Target, a phage integrase N-terminal SAM-like domain-containing protein from Amycolatopsis: MTTNLTKQGLPRPKNDVRRSYVEEWDRSLRAANRPHTTRYNYELAVTQLSDFLGGPELPGFLEKMDMPSDDDSDAAQDPTDVGRKHIEWYIAWMIDTRSASTALNKYKGVQRFFNYLVEGEEMDRHPMDRLKPGPGTPFPNSW

Starting binder, a 64-residue minibinder: SLLTPELDARFKAFAKKYKPKTPKELKDAIHDFVNNVFGGVDEENAEEAEELVEELMEKYGVKQ

Co-folded model of the target and the binder:
Amino acid sequence: MTTNLTKQGLPRPKNDVRRSYVEEWDRSLRAANRPHTTRYNYELAVTQLSDFLGGPELPGFLEKMDMPSDDDSDAAQDPTDVGRKHIEWYIAWMIDTRSASTALNKYKGVQRFFNYLVEGEEMDRHPMDRLKPGPGTPFPNSW
Amino acid sequence: SLLTPELDARFKAFAKKYKPKTPKELKDAIHDFVNNVFGGVDEENAEEAEELVEELMEKYGVKQ
């Protein structure tokens, strides 16, 4: 019997509401026969987004980057409240703390999650449809 | 074995910036590194990606 890494817990948000959405998404990904490693990477990207938006690093990071922050704590409780600015904050944070290459992979994972929410009619509008790439970003203009 | 000495050196450099402090964080770092190596893990590379994850976890003593 091979020790199967898939038997360990997949990443999950600390926030209960966000965790419930990721659990439903995982069932959908399993029904689509997605490999465990792929599901791990997708769900890690969303878990890191959720924990960043609801965590202690966000206020200091927004101040460091001189970014507006009115009412931003609401997005940490429910993924359907995530907007373009929250995604931009997360991607900037991943570039700053990891790398542009890692941030691109995180972008892909969170994009699939919001595709799932829009397809399931949990959200009307995809928060990443109109992202405008900044000068020198590693992302394509049409992300 | 997919974990060549060159690839192991790349992982060590990656982990220095990632700075995992717990076994769970090290597991996440291994997954992020492997995802970077393949430019995104998908169905075509999932078997190789899983093998590399397993080799890194074994070398660095990470529990499943």

The site was mostly helical. The binder's helix 1 met the target's Thr97 and Arg98, helix 2 ran past Tyr40, Thr102, Asn105 and Lys106, and the following loop reached Arg34 and Pro35. Every structure and binding verdict here came from computation, with nothing measured.

## Trial 1: F14N

The binder's Phe14, in helix 1, only grazed the target's Thr102. The F14N variant was predicted to leave the binder far less able to bind, and was dropped. Asn14 found no lasting contact, and the binder's Lys17 stopped packing on the target's Arg98. The ring may have supported the binder's own fold.

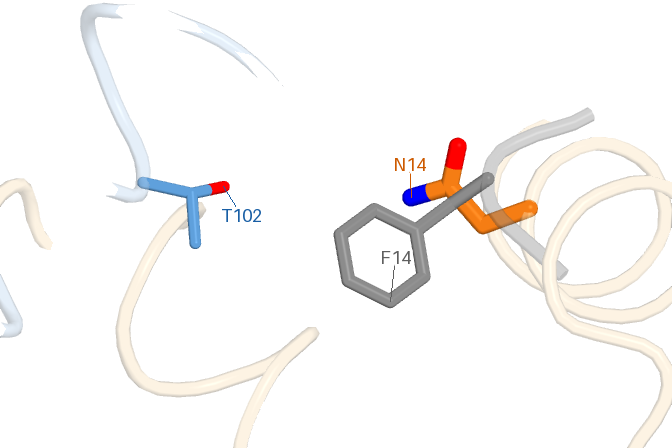
F14N beside the target's Thr102, with the old side chain gray, the new one orange and target residues blue. These views use one predicted model apiece and draw its polar contacts as dashes; the text goes by what most predictions agree on, which may be fewer bonds.

## Trial 2: E43K

The binder's loop residue Glu43 formed a salt bridge with the target's Arg34 and packed on Pro35. The substitution was predicted to reduce affinity sharply and was discarded. No reliable pose emerged, plausibly because lysine put a positive charge beside an arginine.

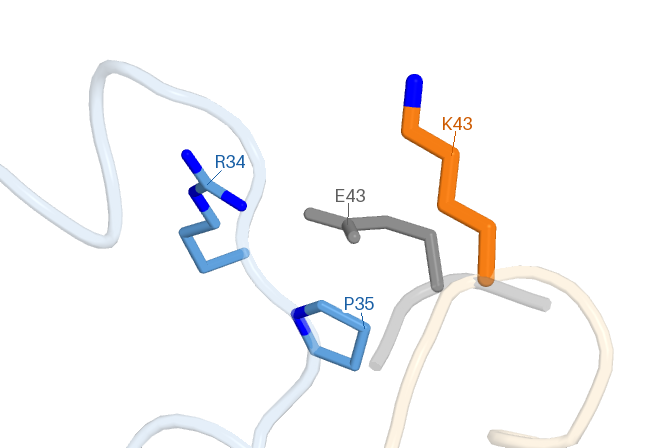
E43K laid onto the earlier pose, with the target's Arg34 and Pro35.

## Trial 3: K17P+K24L+E50P

The binder's Lys17 packed on the target's Thr97 and Arg98 and hydrogen-bonded to the latter's backbone. The binder's Lys24 (helix 2) had no regular partner, and Glu50 (helix 3) brushed the target's His36 and Thr37. Honestly, this mutant looked like a big step backward in the prediction, and was dropped. Its placement was uncertain. Prolines inside helices were the obvious suspects, though no swap was tested alone.

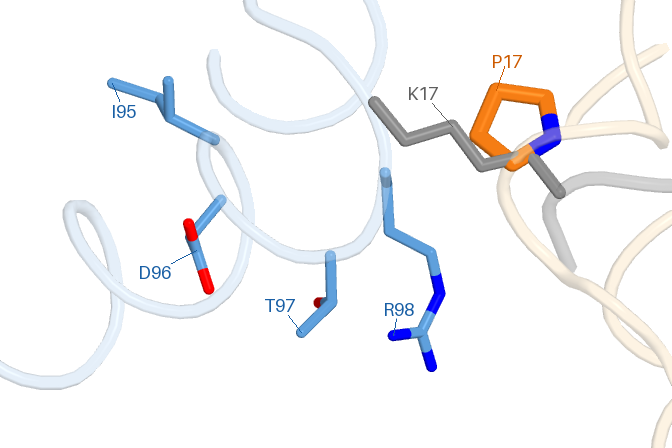
K17P with the target's Ile95, Asp96, Thr97 and Arg98.

## Trial 4: E43D

This swap shortened the binder's Glu43, which lay against the target's Arg34 and Pro35. The variant was predicted to bind better and became the best design so far. Asp43 kept those contacts and added a hydrogen bond to Thr38. Its neighbor Asp42 gained salt bridges to the target's Arg34 and Arg112 and a hydrogen bond to Tyr42. The shorter acid probably let the loop settle closer.

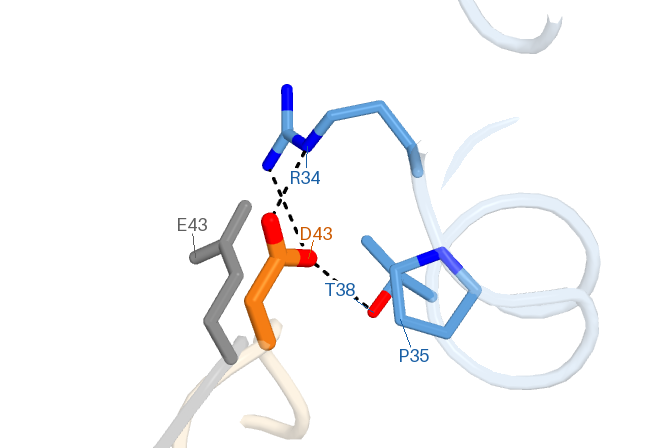
E43D with the target's Arg34, Pro35 and Thr38.

## Trial 5: H31F+N36T+E50I

In the binder's helix 2, His31 packed on the target's Tyr40 and Asn36 hydrogen-bonded to Thr102 and Asn105. The binder's Glu50 bonded to Thr37. These substitutions were predicted to cut affinity heavily and were not kept. Phe31 still met Tyr40, and Ile50 packed on Thr6 and Thr37, while Thr36 touched Ser101 and held Thr102 but lost Asn105. Trading hydrogen bonds for packing may have been the cost.

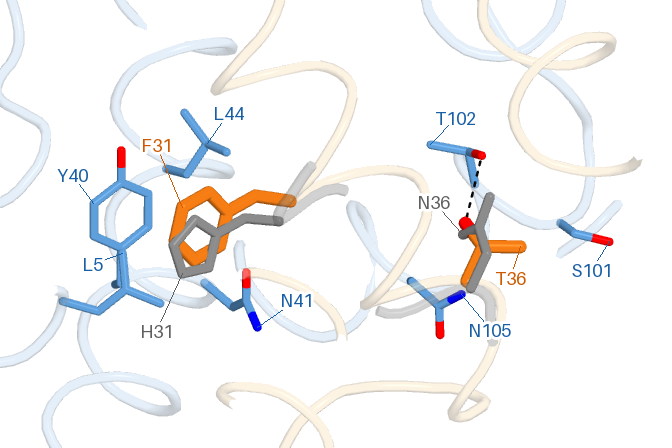
H31F and N36T with target residues including Tyr40, Thr102 and Asn105.

## Trial 6: K27R+N36D

The binder's Lys27, in helix 2, rested on the target's Tyr40, and Asn36 bonded to Thr102 and Asn105. This mutant looked like an improvement in the model and became the best design so far. Arg27 added a hydrogen bond to Tyr40, and Asp36 kept both partners. The binder's Gly39 backbone reached the target's Lys108, although Glu50 lost its bond to Thr37. Either swap could have helped, and an acid plausibly suited this lysine-bearing target helix.

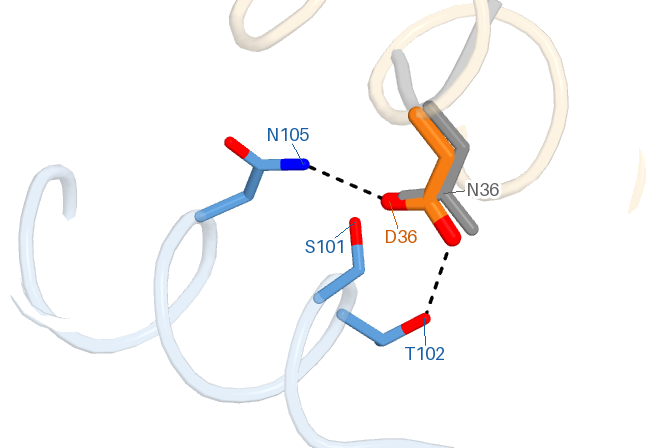
N36D with the target's Ser101, Thr102 and Asn105.

## Trial 7: Y18E+D32Y+D43Y

The binder's Tyr18 (helix 1) touched the target's Gln48 and Arg98, Asp32 (helix 2) held Gln48 and Lys106, and Asp43 held Arg34, Pro35 and Thr38. The variant was expected to bind far more weakly and was dropped. The binder changed pose, with Glu18 and Tyr32 at the target's Met1, and Tyr43 around Asn41 and Asn105. Losing the salt bridges at 32 and 43 likely unseated it.

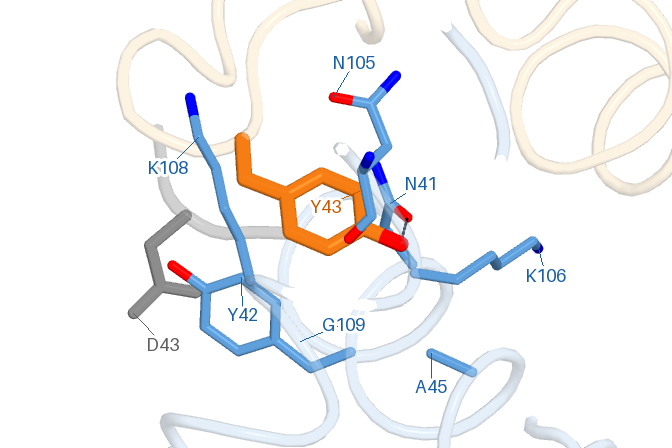
D43Y with the old binder laid onto the new pose, near target residues including Asn41, Tyr42 and Asn105.

## Trial 8: K24E+E54R+L56F

None of the binder's Lys24 (helix 2), Glu54 or Leu56 (both helix 3) touched the target consistently. The substitutions were predicted to enhance affinity, making this the best design so far.

Arg54 and Phe56 stayed clear, but Glu24 and Glu25 packed on the target's Thr2. The binder's Arg27 bonded to the backbone of Thr3, and Lys17 to that of Ile95. In exchange, the binder's Tyr18 left Gln48, and Asp28 left Tyr40 and Leu44. Engaging the target's N-terminal tail may explain the gain, though no single swap could be credited.

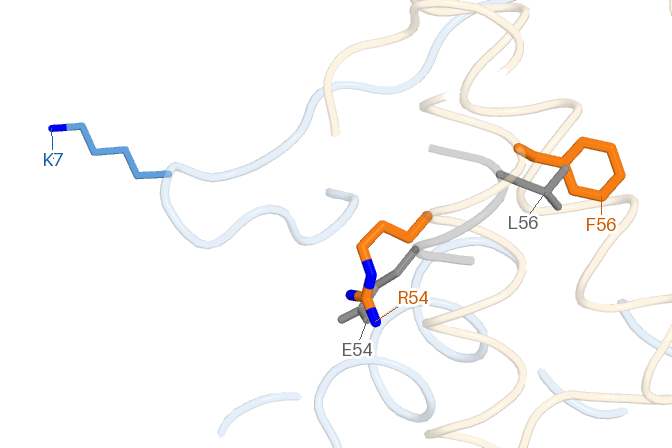
E54R and L56F with the target's Lys7.

## Trial 9: R27Q+D43F+E50L

The binder's Arg27 held the target's Thr3 and Leu5, Asp43 held Arg34, Pro35 and Thr38, and Glu50 lay on Thr37. In the model this mutant looked like a major step backward, and it was discarded. No dependable pose came out. Removing polar anchors at both ends of the interface was probably too much.

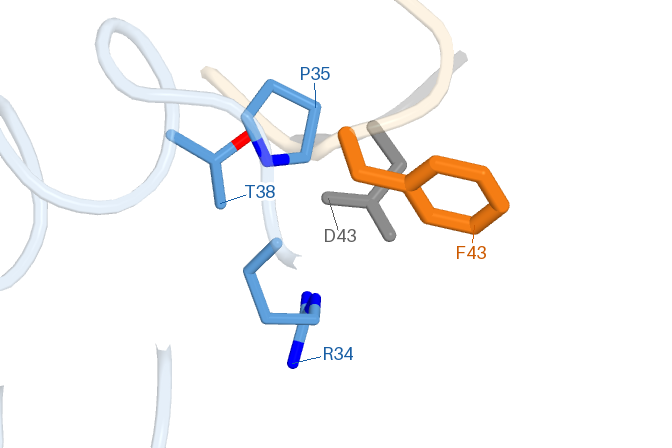
D43F laid onto the earlier pose, with the target's Arg34, Pro35 and Thr38.

## Trial 10: D28H+D43G

The binder's Asp28, in helix 2, hydrogen-bonded to the target's Thr3, while Asp43 bridged to Arg34. The variant was computed to be much less able to bind and was dropped. His28 turned to Tyr40 and Leu44, several tail contacts vanished, and Gly43 merely skimmed Arg34 and Thr38. Either lost acid could have been responsible.

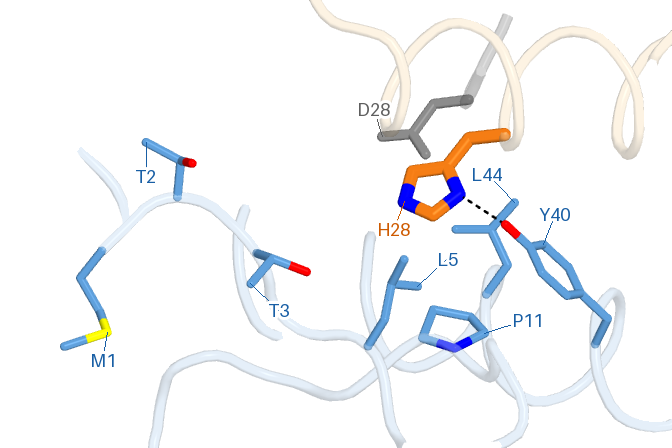
D28H with target residues including Thr3, Tyr40 and Leu44.

## Trial 11: H31L+A46V

The binder's His31 packed on and hydrogen-bonded to the target's Tyr40, and Ala46 (helix 3) sat against Pro35. The pair was predicted to reduce affinity greatly and was not kept. The binder could not be placed reliably. Leucine could not make that hydrogen bond, and valine may have crowded Pro35.

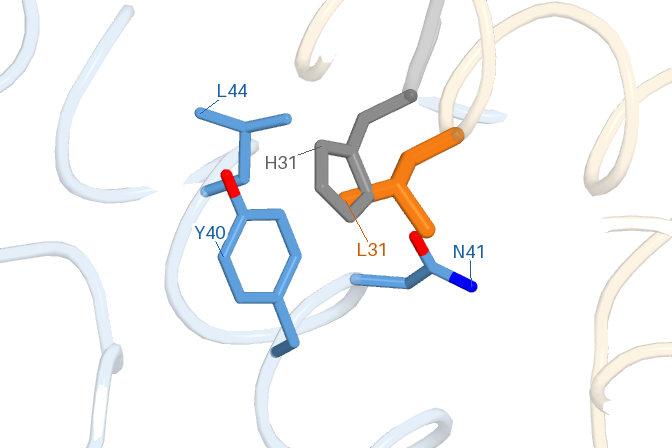
H31L with the target's Tyr40, Asn41 and Leu44.

## Trial 12: Y18W

The binder's Tyr18 packed on and hydrogen-bonded to the target's Arg98. Honestly, the mutant looked like a wash in the prediction, so Tyr18 stayed. Trp18 kept the packing without the bond, suggesting that an aromatic face against the arginine was enough.

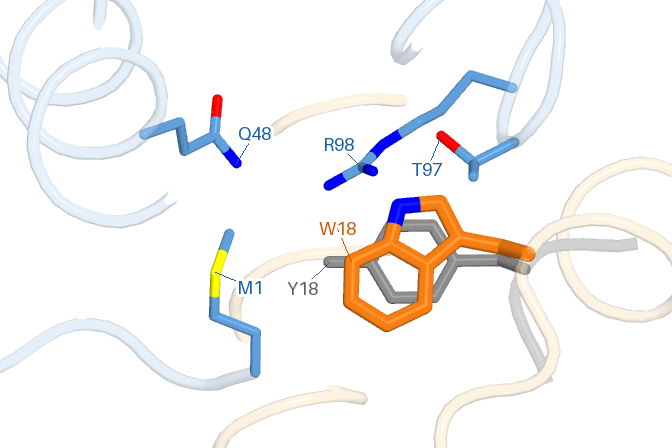
Y18W with the target's Met1, Gln48, Thr97 and Arg98.

## Trial 13: E24D+D32E

The binder's Glu24 lay on the target's Thr2, and Asp32 bonded to Gln48 and bridged to Arg98 and Lys106. The variant was predicted to bind less well and was dropped. Glu32 kept those partners and added packing on Thr102, but Asp24 moved to Leu5, Glu25 left Thr2, and the binder's Lys17 lost Ile95 and Thr97. Side-chain length apparently mattered even with charge preserved.

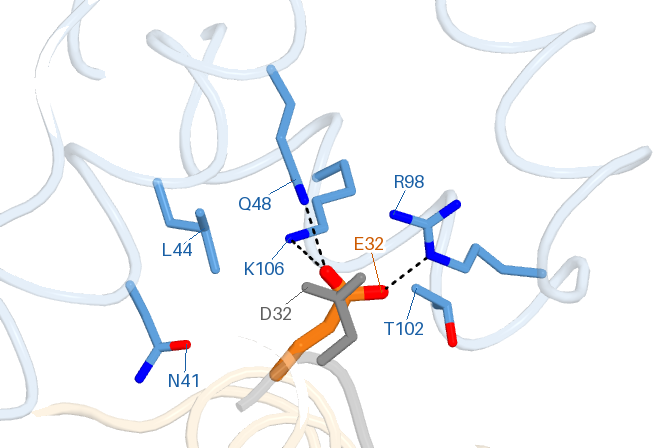
D32E with target residues including Gln48, Arg98 and Lys106.

## Trial 14: N35F+D36N+A49N

The binder's Asn35 (helix 2) packed on the target's Asn41, Asp36 bonded to Thr102 and Asn105, and Ala49 (helix 3) grazed Thr37. The substitutions were predicted to lower affinity steeply and were discarded. Phe35 packed on Asn41 and Asn105, Asn49 met Thr37, and Asn36 traded Thr102 for Ser101, while tail contacts thinned. Added bulk or lost charge may have shifted helix 2.

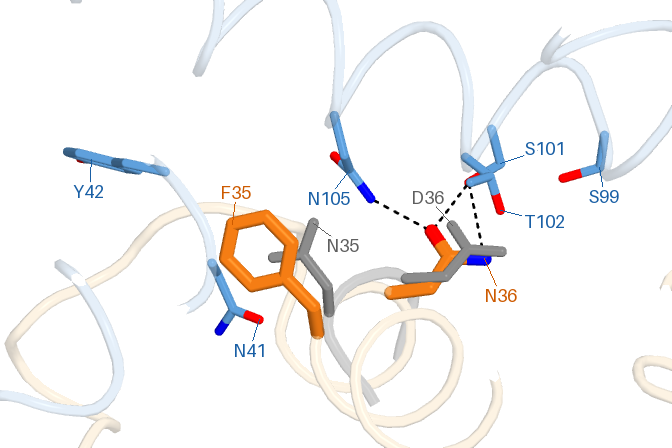
D36N and N35F with target residues including Asn41, Ser101, Thr102 and Asn105.

## Trial 15: E24Y+R27E+D43A

The binder's Glu24 and Arg27 held the target's tail at Thr2, Thr3 and Leu5, and Asp43 held Arg34, Pro35 and Thr38. This mutant looked like a large setback in the prediction and was dropped. Tyr24 had no lasting partner, Glu27 lay on Tyr40, and Ala43 hardly reached Pro35 and Thr38. Both ends of the interface seemed to loosen.

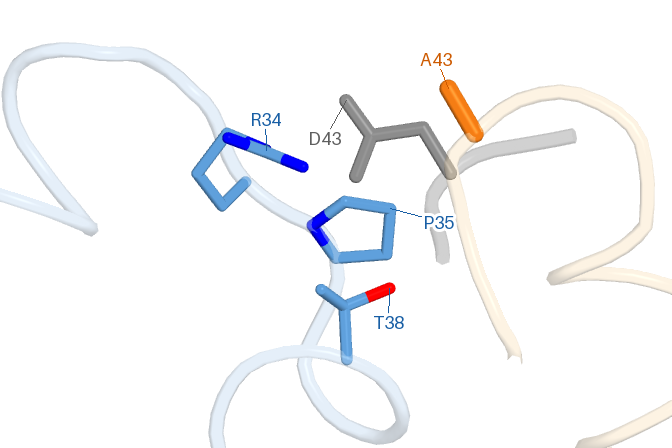
D43A with the target's Arg34, Pro35 and Thr38.

## Trial 16: R27L

The binder's Arg27 hydrogen-bonded to the target's Thr3 and packed on Leu5. The variant was predicted to be less able to bind, so Arg27 stayed. Leu27 settled on Tyr40, the binder's Asp28 returned to Tyr40 and Leu44, and Glu24 and Glu25 left Thr2. Arginine's reach and hydrogen bonding probably helped secure the tail.

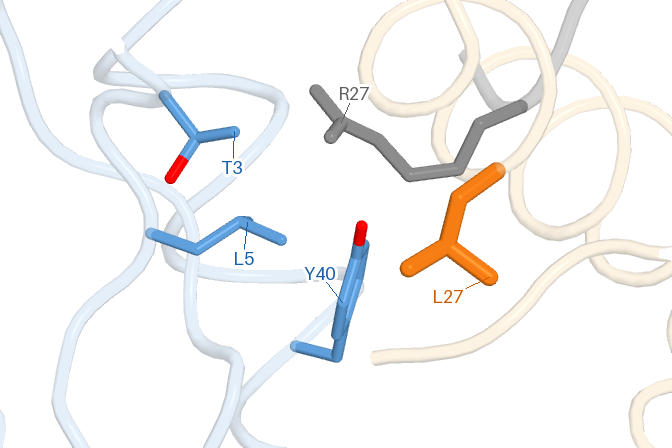
R27L with the target's Thr3, Leu5 and Tyr40.

## What the target wanted

The best design overall came from trial 8 and carried K24E+K27R+N36D+E43D+E54R+L56F. It was predicted to bind far better than the start, with a confidently modelled interface.

Final binder: SLLTPELDARFKAFAKKYKPKTPEELRDAIHDFVNDVFGGVDDENAEEAEELVREFMEKYGVKQ

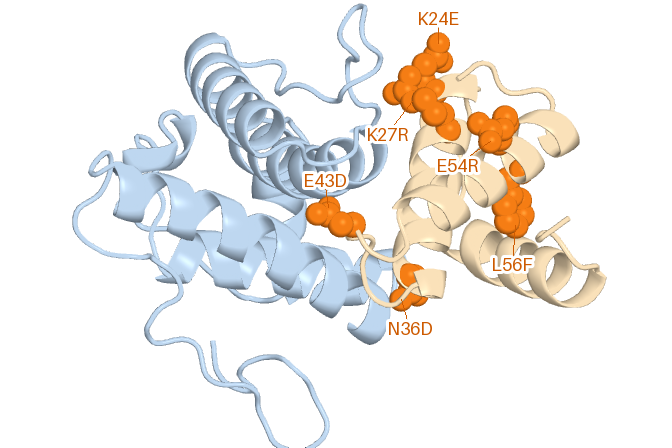
The final complex, with the target pale blue, the binder pale orange and side chains that differ from the start as orange spheres.

The predictions favored short acids facing the target's basic and polar patches: the binder's Asp43 and Asp42 at Arg34, Asp32 at Arg98 and Lys106, and Asp36 at Thr102 and Asn105. Of these, only Asp43 was supported by a single swap. The predictions also favored the binder's Glu24, Arg27 and Asp28 along the target's tail, His31 on Tyr40, and Lys17 plus an aromatic residue at 18 against Arg98. The binder's Phe14 was worth keeping despite its modest contact.

The predictions argued against lysine at binder position 43, leucine at 27 and asparagine at 14. With the blame shared among swaps, they also disfavored removing the acid at 43, putting prolines in helices, and replacing polar interface residues with hydrophobic ones.